# Substitutions in an antibody Fv modeled against the GCN2 RWD domain

The starting design is an antibody Fv that sits across the β-strands of the RWD domain of *Arabidopsis thaliana* eIF-2-alpha kinase GCN2, mainly through its heavy-chain loops. All complexes are computed models, so every binding outcome is a prediction rather than a measurement.

Target: EEITALSAIFQEDCKVVSDSRSPPQIAIKLRPYSKDMGYEDTDISAMLIVRCLPGYPYKCPKLQITPEQGLTTADAEKLLSLLEDQANSNAREGRVMIFNLVEAAQEFLSEI

Starting design: VH: QVQLVQSGAEVKKPGASVKVSCKASGYDFTDSFINWVRQAPRQGLEWMGMINLIFRSIRYAQKFKDRVTMTRDTSTSTVYMELSSLRSEDTAVYYCARAVITDSNYLVIDYWGQGTLVTVSS VL: DIVMTQTPLSLSVTPGQPASISCRSSESLVASDGYNLLYWYLHKPGQPPQLLIYLASNRFSGVPDRFSGSGSGTDFTLKISRVEAEDVGVYYCMQNSQYPYTFGGGTKVEIK

Predicted structure:
């Protein structure tokens, strides 16, 4: 249900990655929110990879950031740390969280 | 069953460009990445960049950023690497190599094409 | 760029004897979740490179169990418990912890 909502919201920026030996993974293209920041929107992007484990949403999913254009490895590490902290917070309350993680990531990318 | 088949050997003069193709089969092309890696004579392997086929984005190695262009044609499951302003030190075998996301969320380069020899001589 | 240093540069082995190849990185390859982003490839004459070991210690599909990888941080080892004639070639370590991805200089394995 969450995956269906994410696909509807993010469309081509959301992909369920096929792996017949594993639970499904979700890849989401991350972009800054707005063009008003004076940046070219196509110059900053990253890929968020989410794998939900047994016990989700009460257990944190595994997360990974693959930096793409305009994002350093160091900024990707900062972003990942931010998202892991938020995932822990959501997991304590048993909330489905992937949309909120994507929003936090996009806000982060808009501020750098 | 995964196959990456590259275009044939090329001989070029300095200053020219070369475009190498890599046709993928046996898997879902758009769930993967293609890396380009070259090996000059008696030298090791050198990564040139990666195209993300999931989201249509590209990361070039800084060394090649101004001379390399990577493109794709989804309808033929083919990626291309074009290297311009060729020099003699660009003589190398050029490989395409597939990467996939593992269940640990990390990329792994698992299958390679047969290589394409590009010779640059005056 | 992360520099990957392999030793020895070449290795001449009697068939059936063990071989050990070292790879050292100029920076730690450990990710925040404990995985080591280190890979081993074999490049046989006339063939494309082939993956042997991923994430430092995982054997790729179809790779004989005489191949094993170990190590963490900056120091990694590939071991071949009993070298066979088909194992001849140049072995490379590779990291994808940071862009650009970099390879070790190679270790040529020959039969004595």
């Amino acid at each position: 249900e969450e995956i269906t909502a994410l696909s509807a919201i993010f469309q081509e920026d959301c992909k369920v990655v096929s792996d017949s030996r594993s639970p499904p993974q979700i890849a989401i293209k991350l972009r800054p929110y707005s063009k008003d920041m004076g940046y070219e929107d196509t110059d900053i992007s990253a890929m968020l990879i989410v794998r939900c484990l047994p016990g989700y949403p009460y257990k944190c999913p595994k997360l990974q950031i693959t930096p793409e254009q305009g994002l350093t490895t160091a900024d990707a590490e900062k972003l990942l740390s931010l998202l892991e902290d938020q995932a822990n917070s959501n997991a304590r309350e048993g909330r489905v969280m992937i949309f909120n993680l994507v929003e936090a990531a996009q806000e982060f990318l808009s501020e750098i | 069953q995964v196959q990456l088949v590259q275009s044939g050997a090329e001989v070029k003069k300095p200053g020219a460009s070369v475009k190498v193709s890599c046709k993928a089969s046996g898997y879902d092309f758009t769930d993967s990445f293609i890396n380009w890696v070259r090996q000059a004579p008696r030298q090791g392997l050198e990564w040139m960049g990666m195209i993300n086929l999931i989201f249509r984005s590209i990361r070039y190695a800084q060394k090649f950023k101004d001379r390399v262009t990577m493109t794709r044609d989804t309808s033929t499951s083919t990626v291309y690497m074009e290297l311009s302003s060729l020099r003699s030190e660009d003589t190398a075998v050029y490989y395409c190599a597939r990467a996939v996301i593992t269940d640990s969320n990390y990329l792994v380069i698992d299958y390679w094409g047969q290589g394409t020899l590009v010779t640059v001589s005056s | 760029d992360i520099v990957m240093t392999q030793t020895p540069l070449s290795l001449s082995v009697t068939p059936g004897q063990p071989a050990s190849i070292s790879c050292r990185s100029s920076e730690s390859l450990v990710a925040s979740d404990g995985y080591n982003l280190l890979y081993w490839y074999l490049h046989k004459p006339g063939q494309p490179p082939q993956l042997l070991i991923y994430l430092a210690s995982n054997r790729f599909s179809g790779v004989p169990d005489r191949f094993s990888g170990s190590g963490s941080g900056t120091d990694f080892t590939l071991k071949i418990s009993r070298v066979e004639a088909e194992d001849v070639g140049v072995y490379y370590c590779m990291q994808n912890s940071q862009y650009p991805y970099t390879f070790g200089g190679g270790t040529k394995v020959e039969i004595k």

Antibody residues are marked HC (heavy chain) or LC (light chain), and unmarked residues belong to the target. Numbering is sequential along each chain.

In CDR-H2, HC Phe55 rests on a patch around Ala27, Ile28 and Met47, while its polar neighbors hydrogen-bond to Glu68. CDR-H3 spans Gln25, Ile49, Arg51 and Gln64, and LC Tyr99 meets Pro67. Each variant is compared with its parent sequence, the best design so far.

## HC N52V, F55S and R59F

HC Asn52 and HC Arg59 hydrogen-bond to Glu68, and HC Phe55 covers the Ala27 patch. Replacing them is predicted to be very harmful. No reliable pose emerges, plausibly because aromatic packing and hydrogen-bonding groups disappear together.

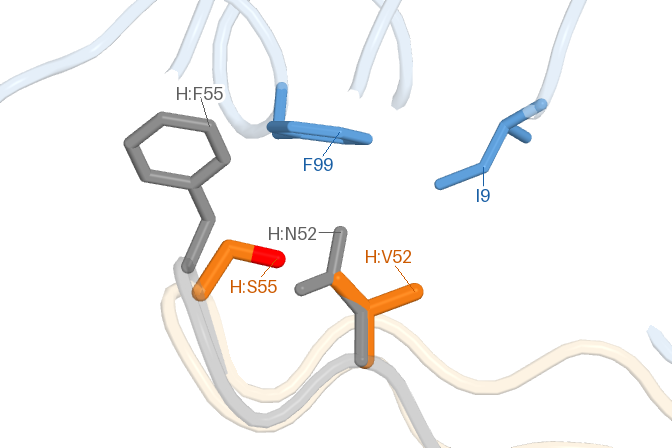
HC F55S and N52V near Ile9 and Phe99, with the parent overlaid on the variant's pose (old side chains gray, new orange, target blue). The close-ups each come from a single predicted structure, whose polar contacts are dashed; the text follows the consensus of the predictions, so the two can differ.

## LC A31M and S97Y

LC Ala31 has no steady contact, and LC Ser97 only grazes Thr73. The pair is predicted to be helpful and is carried forward. LC Met31 reaches Glu77, while LC Tyr97 lies against Thr73 and hydrogen-bonds to it through the backbone. The larger side chains probably extend the interface onto this helix.

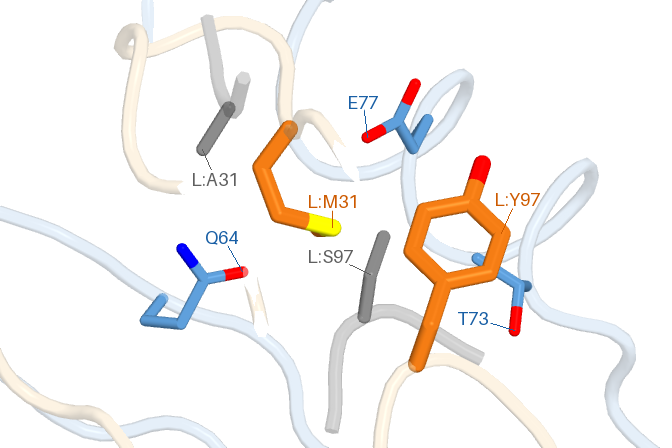
LC S97Y and A31M with Gln64, Thr73 and Glu77.

## HC D31R and D103E

HC Asp31 forms a salt bridge with Lys15; HC Asp103 forms one with Arg21 and bonds to Arg51. The changes are predicted to be harmless, and the parent sequence stays. Both bridges vanish, but HC Arg31 bonds to the Val16 backbone and HC Glu103 keeps the backbone bond to Arg51, suggesting that the bridges are dispensable.

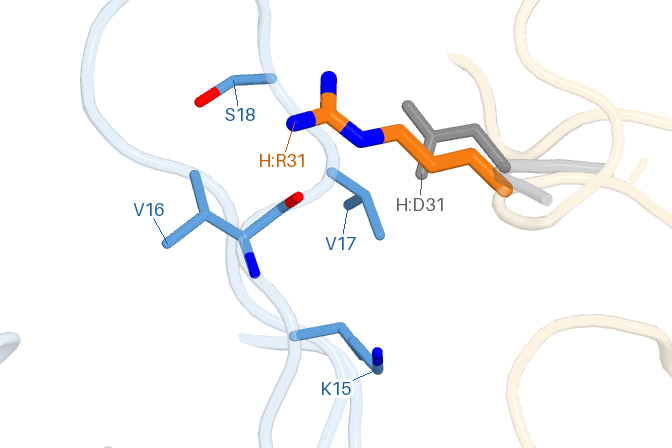
HC D31R with Lys15, Val16, Val17 and Ser18.

## HC T102D and LC Y97S

HC Thr102 bonds to Gln25 through its backbone, and LC Tyr97 contacts Thr73. This variant, predicted to be harmless, is not retained. HC Asp102 preserves the bond, while packing on Thr73 and Glu77 recedes. The tyrosine therefore seems inessential here.

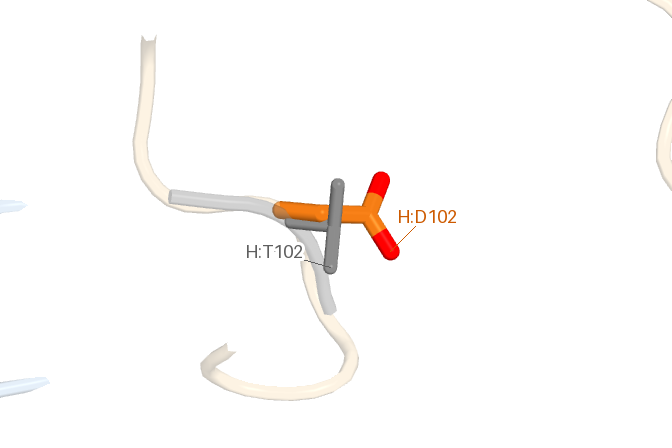
HC T102D, with no target residue close enough to draw.

## HC D103I and LC M31S

HC Asp103 engages Arg21 and Arg51, and LC Met31 touches Glu77. Substituting both is predicted to be harmful. HC Ile103 lies against both arginines, whereas LC Ser31 makes no lasting contact. The contacts leave the cause unclear, since the Arg21 bridge and Glu77 packing are each lost without penalty above.

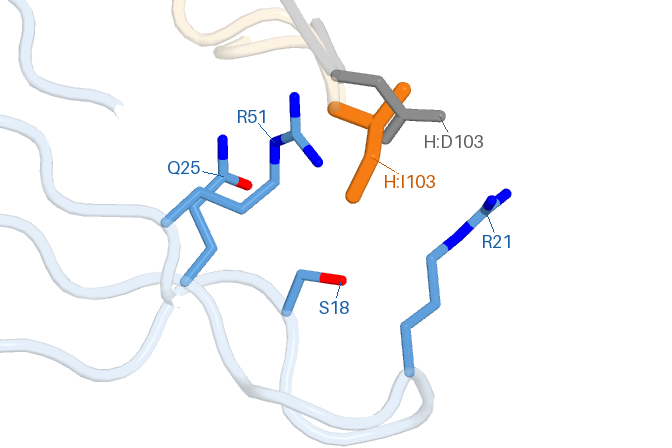
HC D103I with Ser18, Arg21, Gln25 and Arg51.

## HC N52H, I58W and T102N

HC Asn52 bonds to Glu68, while the backbones of HC Ile58 and HC Thr102 bond to Gln69 and Gln25, respectively. The combination is predicted to be severely harmful. No dependable pose results; added bulk in CDR-H2 may disturb its fit around Glu68.

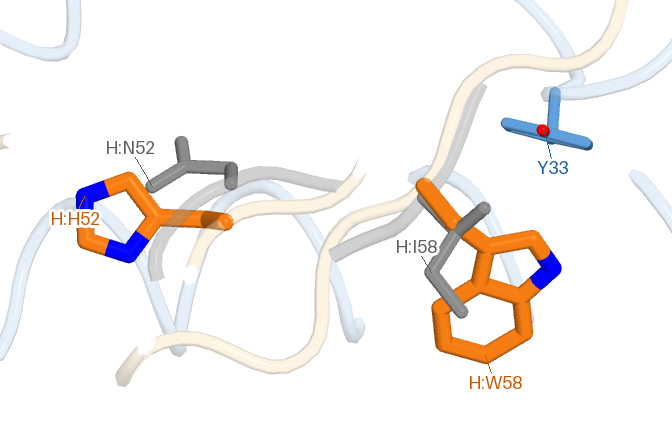
HC I58W and N52H near target Tyr33, with the parent overlaid on the variant's pose.

## HC D31V, HC N52I and LC Y99I

HC Asp31 pairs with Lys15, HC Asn52 with Glu68, and LC Tyr99 with Pro67. Aliphatic replacements are predicted to be very harmful. The antibody's placement becomes uncertain, perhaps because these side chains cannot form hydrogen bonds.

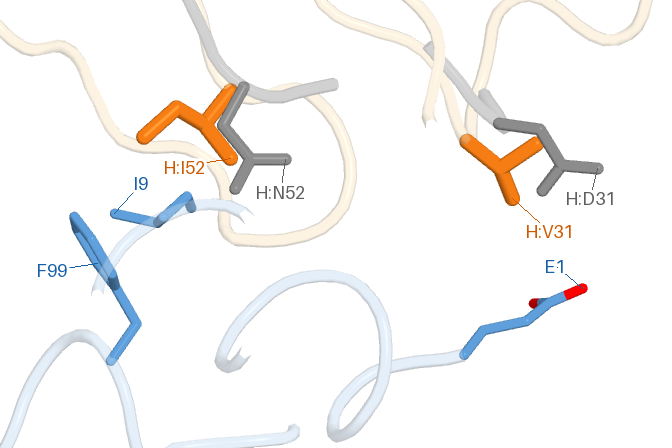
HC N52I and D31V near Glu1, Ile9 and Phe99, with the parent overlaid on the variant's pose.

## HC S32A and N105L

HC Ser32 lacks a steady partner. HC Asn105 bonds to Gln25 and the Lys62 backbone and touches Ile49 and Gln64. Predicted to be helpful, this variant becomes the parent sequence. HC Leu105 nestles among Ile49, Arg51, Lys62, Leu63 and Gln64, and HC Asp103 gains a salt bridge to Arg51. Leucine probably suits the hydrocarbon portions of these residues, although HC Ala32 could contribute indirectly.

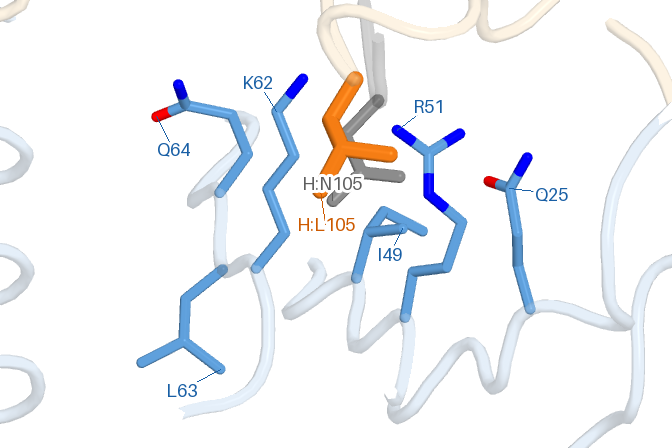
HC N105L with Gln25, Ile49, Arg51, Lys62, Leu63 and Gln64.

## HC F55W and I101F

HC Phe55 occupies the Ala27 patch, and HC Ile101 touches Ile49. Enlarging both is predicted to be strongly harmful. HC Trp55 keeps most of the patch and bonds to the Glu12 backbone, and HC Phe101 adds Met47. However, the Arg51 bridge and packing on Pro67 are lost, so the larger rings may shift the wider interface.

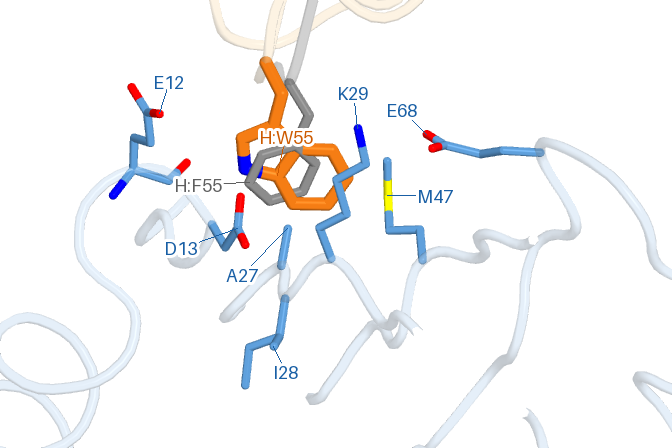
HC F55W with Glu12, Asp13, Ala27, Ile28, Lys29 and Met47.

## HC A99Q, HC D103E and LC S32R

HC Ala99 has no stable contact. HC Asp103 engages Ser22, Arg51 and Lys62 but lies near Asp19, and LC Ser32 bonds to Glu77. Together the substitutions are predicted to be helpful, and all are kept. HC Glu103 retains backbone bonds to Arg51 and Lys62, LC Arg32 lies along Glu77, and HC Gln99 finds no partner. Relief of repulsion from Asp19 may outweigh the lost Arg51 bridge, but no substitution is isolated.

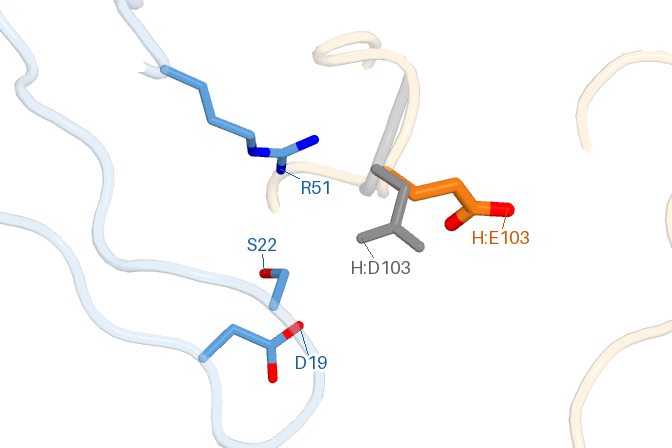
HC D103E with Asp19, Ser22 and Arg51.

## HC D31N and S57T

HC Asp31 contacts Lys15 and Val17, and HC Ser57 bonds to Glu68. These changes are predicted to be harmless, leaving the parent sequence in place. HC Asn31 keeps only Val17, while HC Thr57 bonds to and rests against Glu68. The conserved hydroxyl probably eases the exchange.

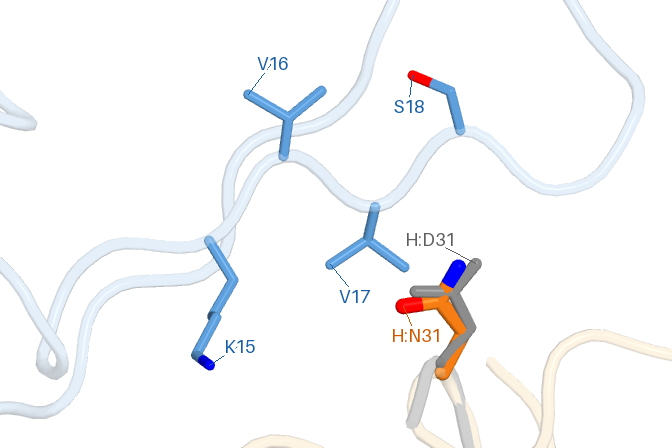
HC D31N with Lys15, Val16, Val17 and Ser18.

## HC F33Y and LC R32S

HC Phe33 touches Met47, and LC Arg32 touches Glu77. The variant is predicted to be harmless and is not adopted. HC Tyr33 adds a hydrogen bond to Glu68, and LC Ser32 trades packing for one to Glu77. Such bonds may barely repay the cost of displacing water.

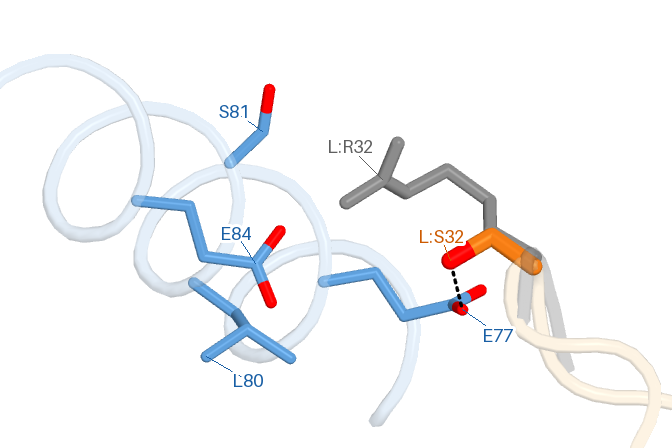
LC R32S with Glu77, Leu80, Ser81 and Glu84.

## HC D31S and Y106Q

HC Asp31 contacts Lys15 and Val17, while HC Tyr106 lies against Gln64 and bonds to it. The pair is predicted to be slightly harmful. HC Ser31 only brushes Val17, and HC Gln106 touches Gln64 without bonding. Because the Lys15 bridge is dispensable elsewhere, losing the tyrosine is the likelier cause.

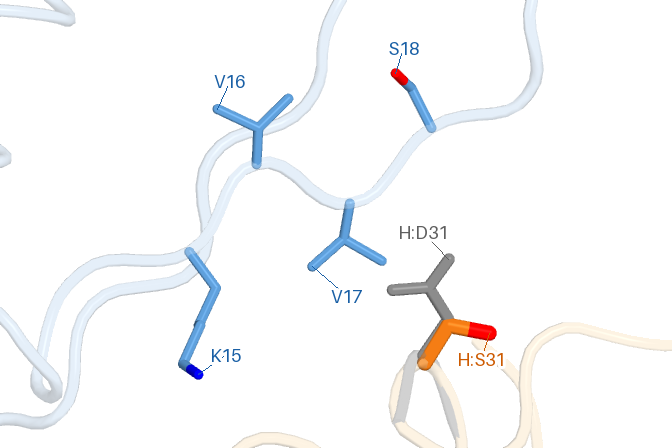
HC D31S with Lys15, Val16, Val17 and Ser18.

## HC F55D, S57H and R59N

HC Phe55 covers its patch, now including Glu12, while HC Ser57 and HC Arg59 bond to Glu68. Changing them is predicted to be very harmful. No trustworthy pose remains. Aspartate would plausibly fit poorly on a partly nonpolar surface bordered by Glu12 and Asp13.

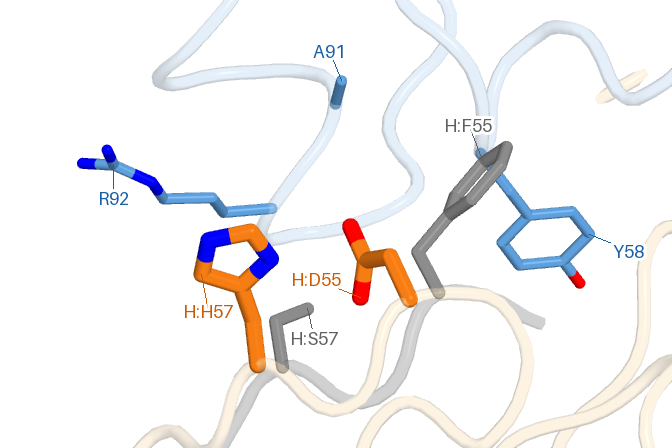
HC F55D and S57H near Tyr58, Ala91 and Arg92, with the parent overlaid on the variant's pose.

## HC I101L and L107Y

HC Ile101 rests on Ile49, and HC Leu107 scarcely reaches Thr66. The substitutions are predicted to be harmless and are not carried forward. HC Leu101 moves to Gln25, while HC Tyr107 covers Met47 and Thr66, so packing gains and losses may cancel.

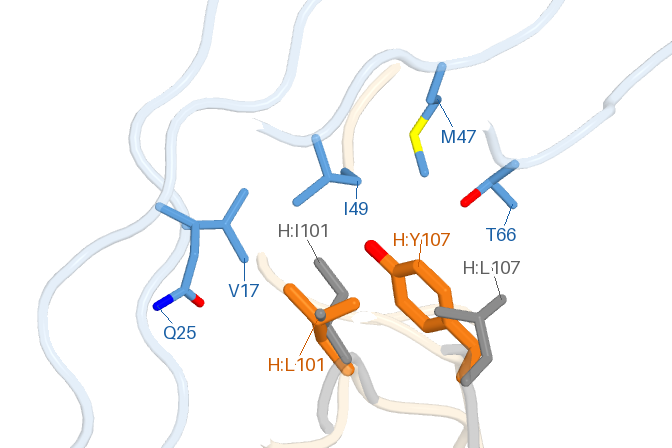
HC I101L and L107Y with Val17, Gln25, Met47, Ile49 and Thr66.

## HC D31N and LC R32S

HC Asp31 pairs with Lys15, and LC Arg32 lies along Glu77. Removing both charges is predicted to be harmless, and the parent sequence stands. HC Asn31 still touches Val17 and LC Ser32 bonds to Glu77, suggesting that neither charge is required.

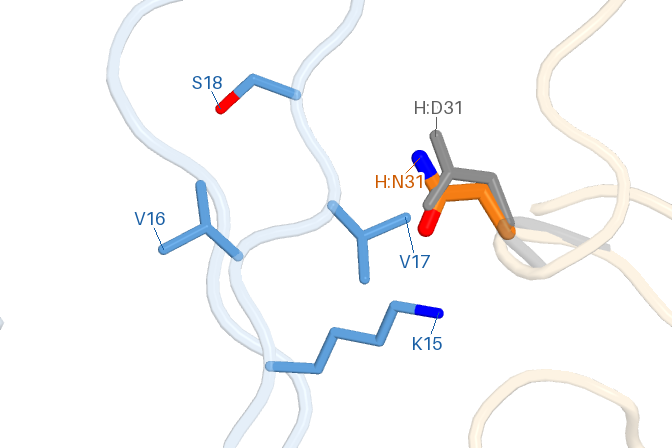
HC D31N with Lys15, Val16, Val17 and Ser18.

## HC E103I and LC R32S

The HC Glu103 backbone bonds to Arg51 and Lys62, and LC Arg32 contacts Glu77. This pairing is predicted to be harmless and is not kept. HC Ile103 preserves the Arg51 bond, and LC Ser32 bonds to Glu77. Tolerance of isoleucine hints that LC M31S underlies the earlier penalty alongside HC D103I, although the parent sequences differ.

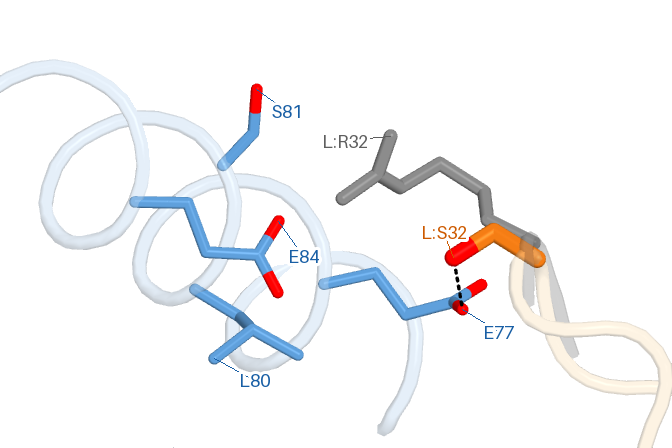
LC R32S with Glu77, Leu80, Ser81 and Glu84.

## Final design

The best design carries HC S32A, A99Q, D103E and N105L with LC A31M, S32R and S97Y. Its interface is confidently modeled, and its predicted binding is far better than that of the starting design.

Final sequence: VH: QVQLVQSGAEVKKPGASVKVSCKASGYDFTDAFINWVRQAPRQGLEWMGMINLIFRSIRYAQKFKDRVTMTRDTSTSTVYMELSSLRSEDTAVYYCARQVITESLYLVIDYWGQGTLVTVSS VL: DIVMTQTPLSLSVTPGQPASISCRSSESLVMRDGYNLLYWYLHKPGQPPQLLIYLASNRFSGVPDRFSGSGSGTDFTLKISRVEAEDVGVYYCMQNYQYPYTFGGGTKVEIK

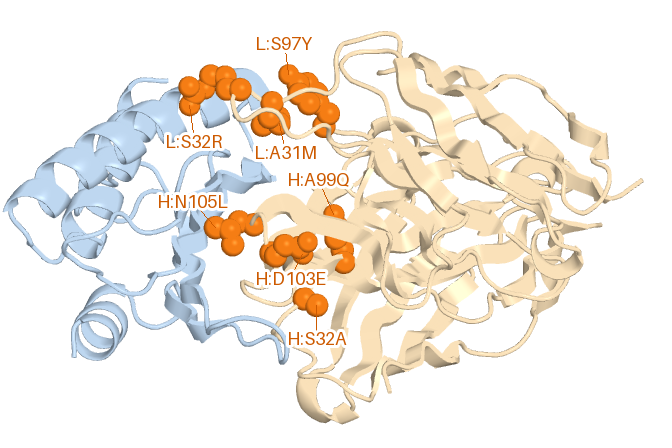
The final complex, with the target pale blue, the antibody pale orange and substituted side chains as orange spheres.

## What the predictions favor

The predictions favor preserving CDR-H2, with HC Phe55 on the Ala27 patch and hydrogen-bond donors around Glu68: HC Asn52, HC Arg59, and serine or threonine at HC 57. Every variant replacing HC Asn52 or HC Phe55 fares far worse, although neither is changed alone.

Around this core, they favor leucine at HC 105 beside Ile49, an aliphatic residue at HC 101, tyrosine at HC 106 against Gln64, and methionine at LC 31 reaching the helix at Thr73 and Glu77. These preferences are inferred from combined substitutions.

Charge appears less important at HC 31, HC 103 and LC 32, the latter two bonding through their backbones. The changes to avoid are small or acidic residues at HC 55, hydrophobic or bulky ones at HC 52, and joint enlargement of HC 55 and HC 101, even when it adds local contacts.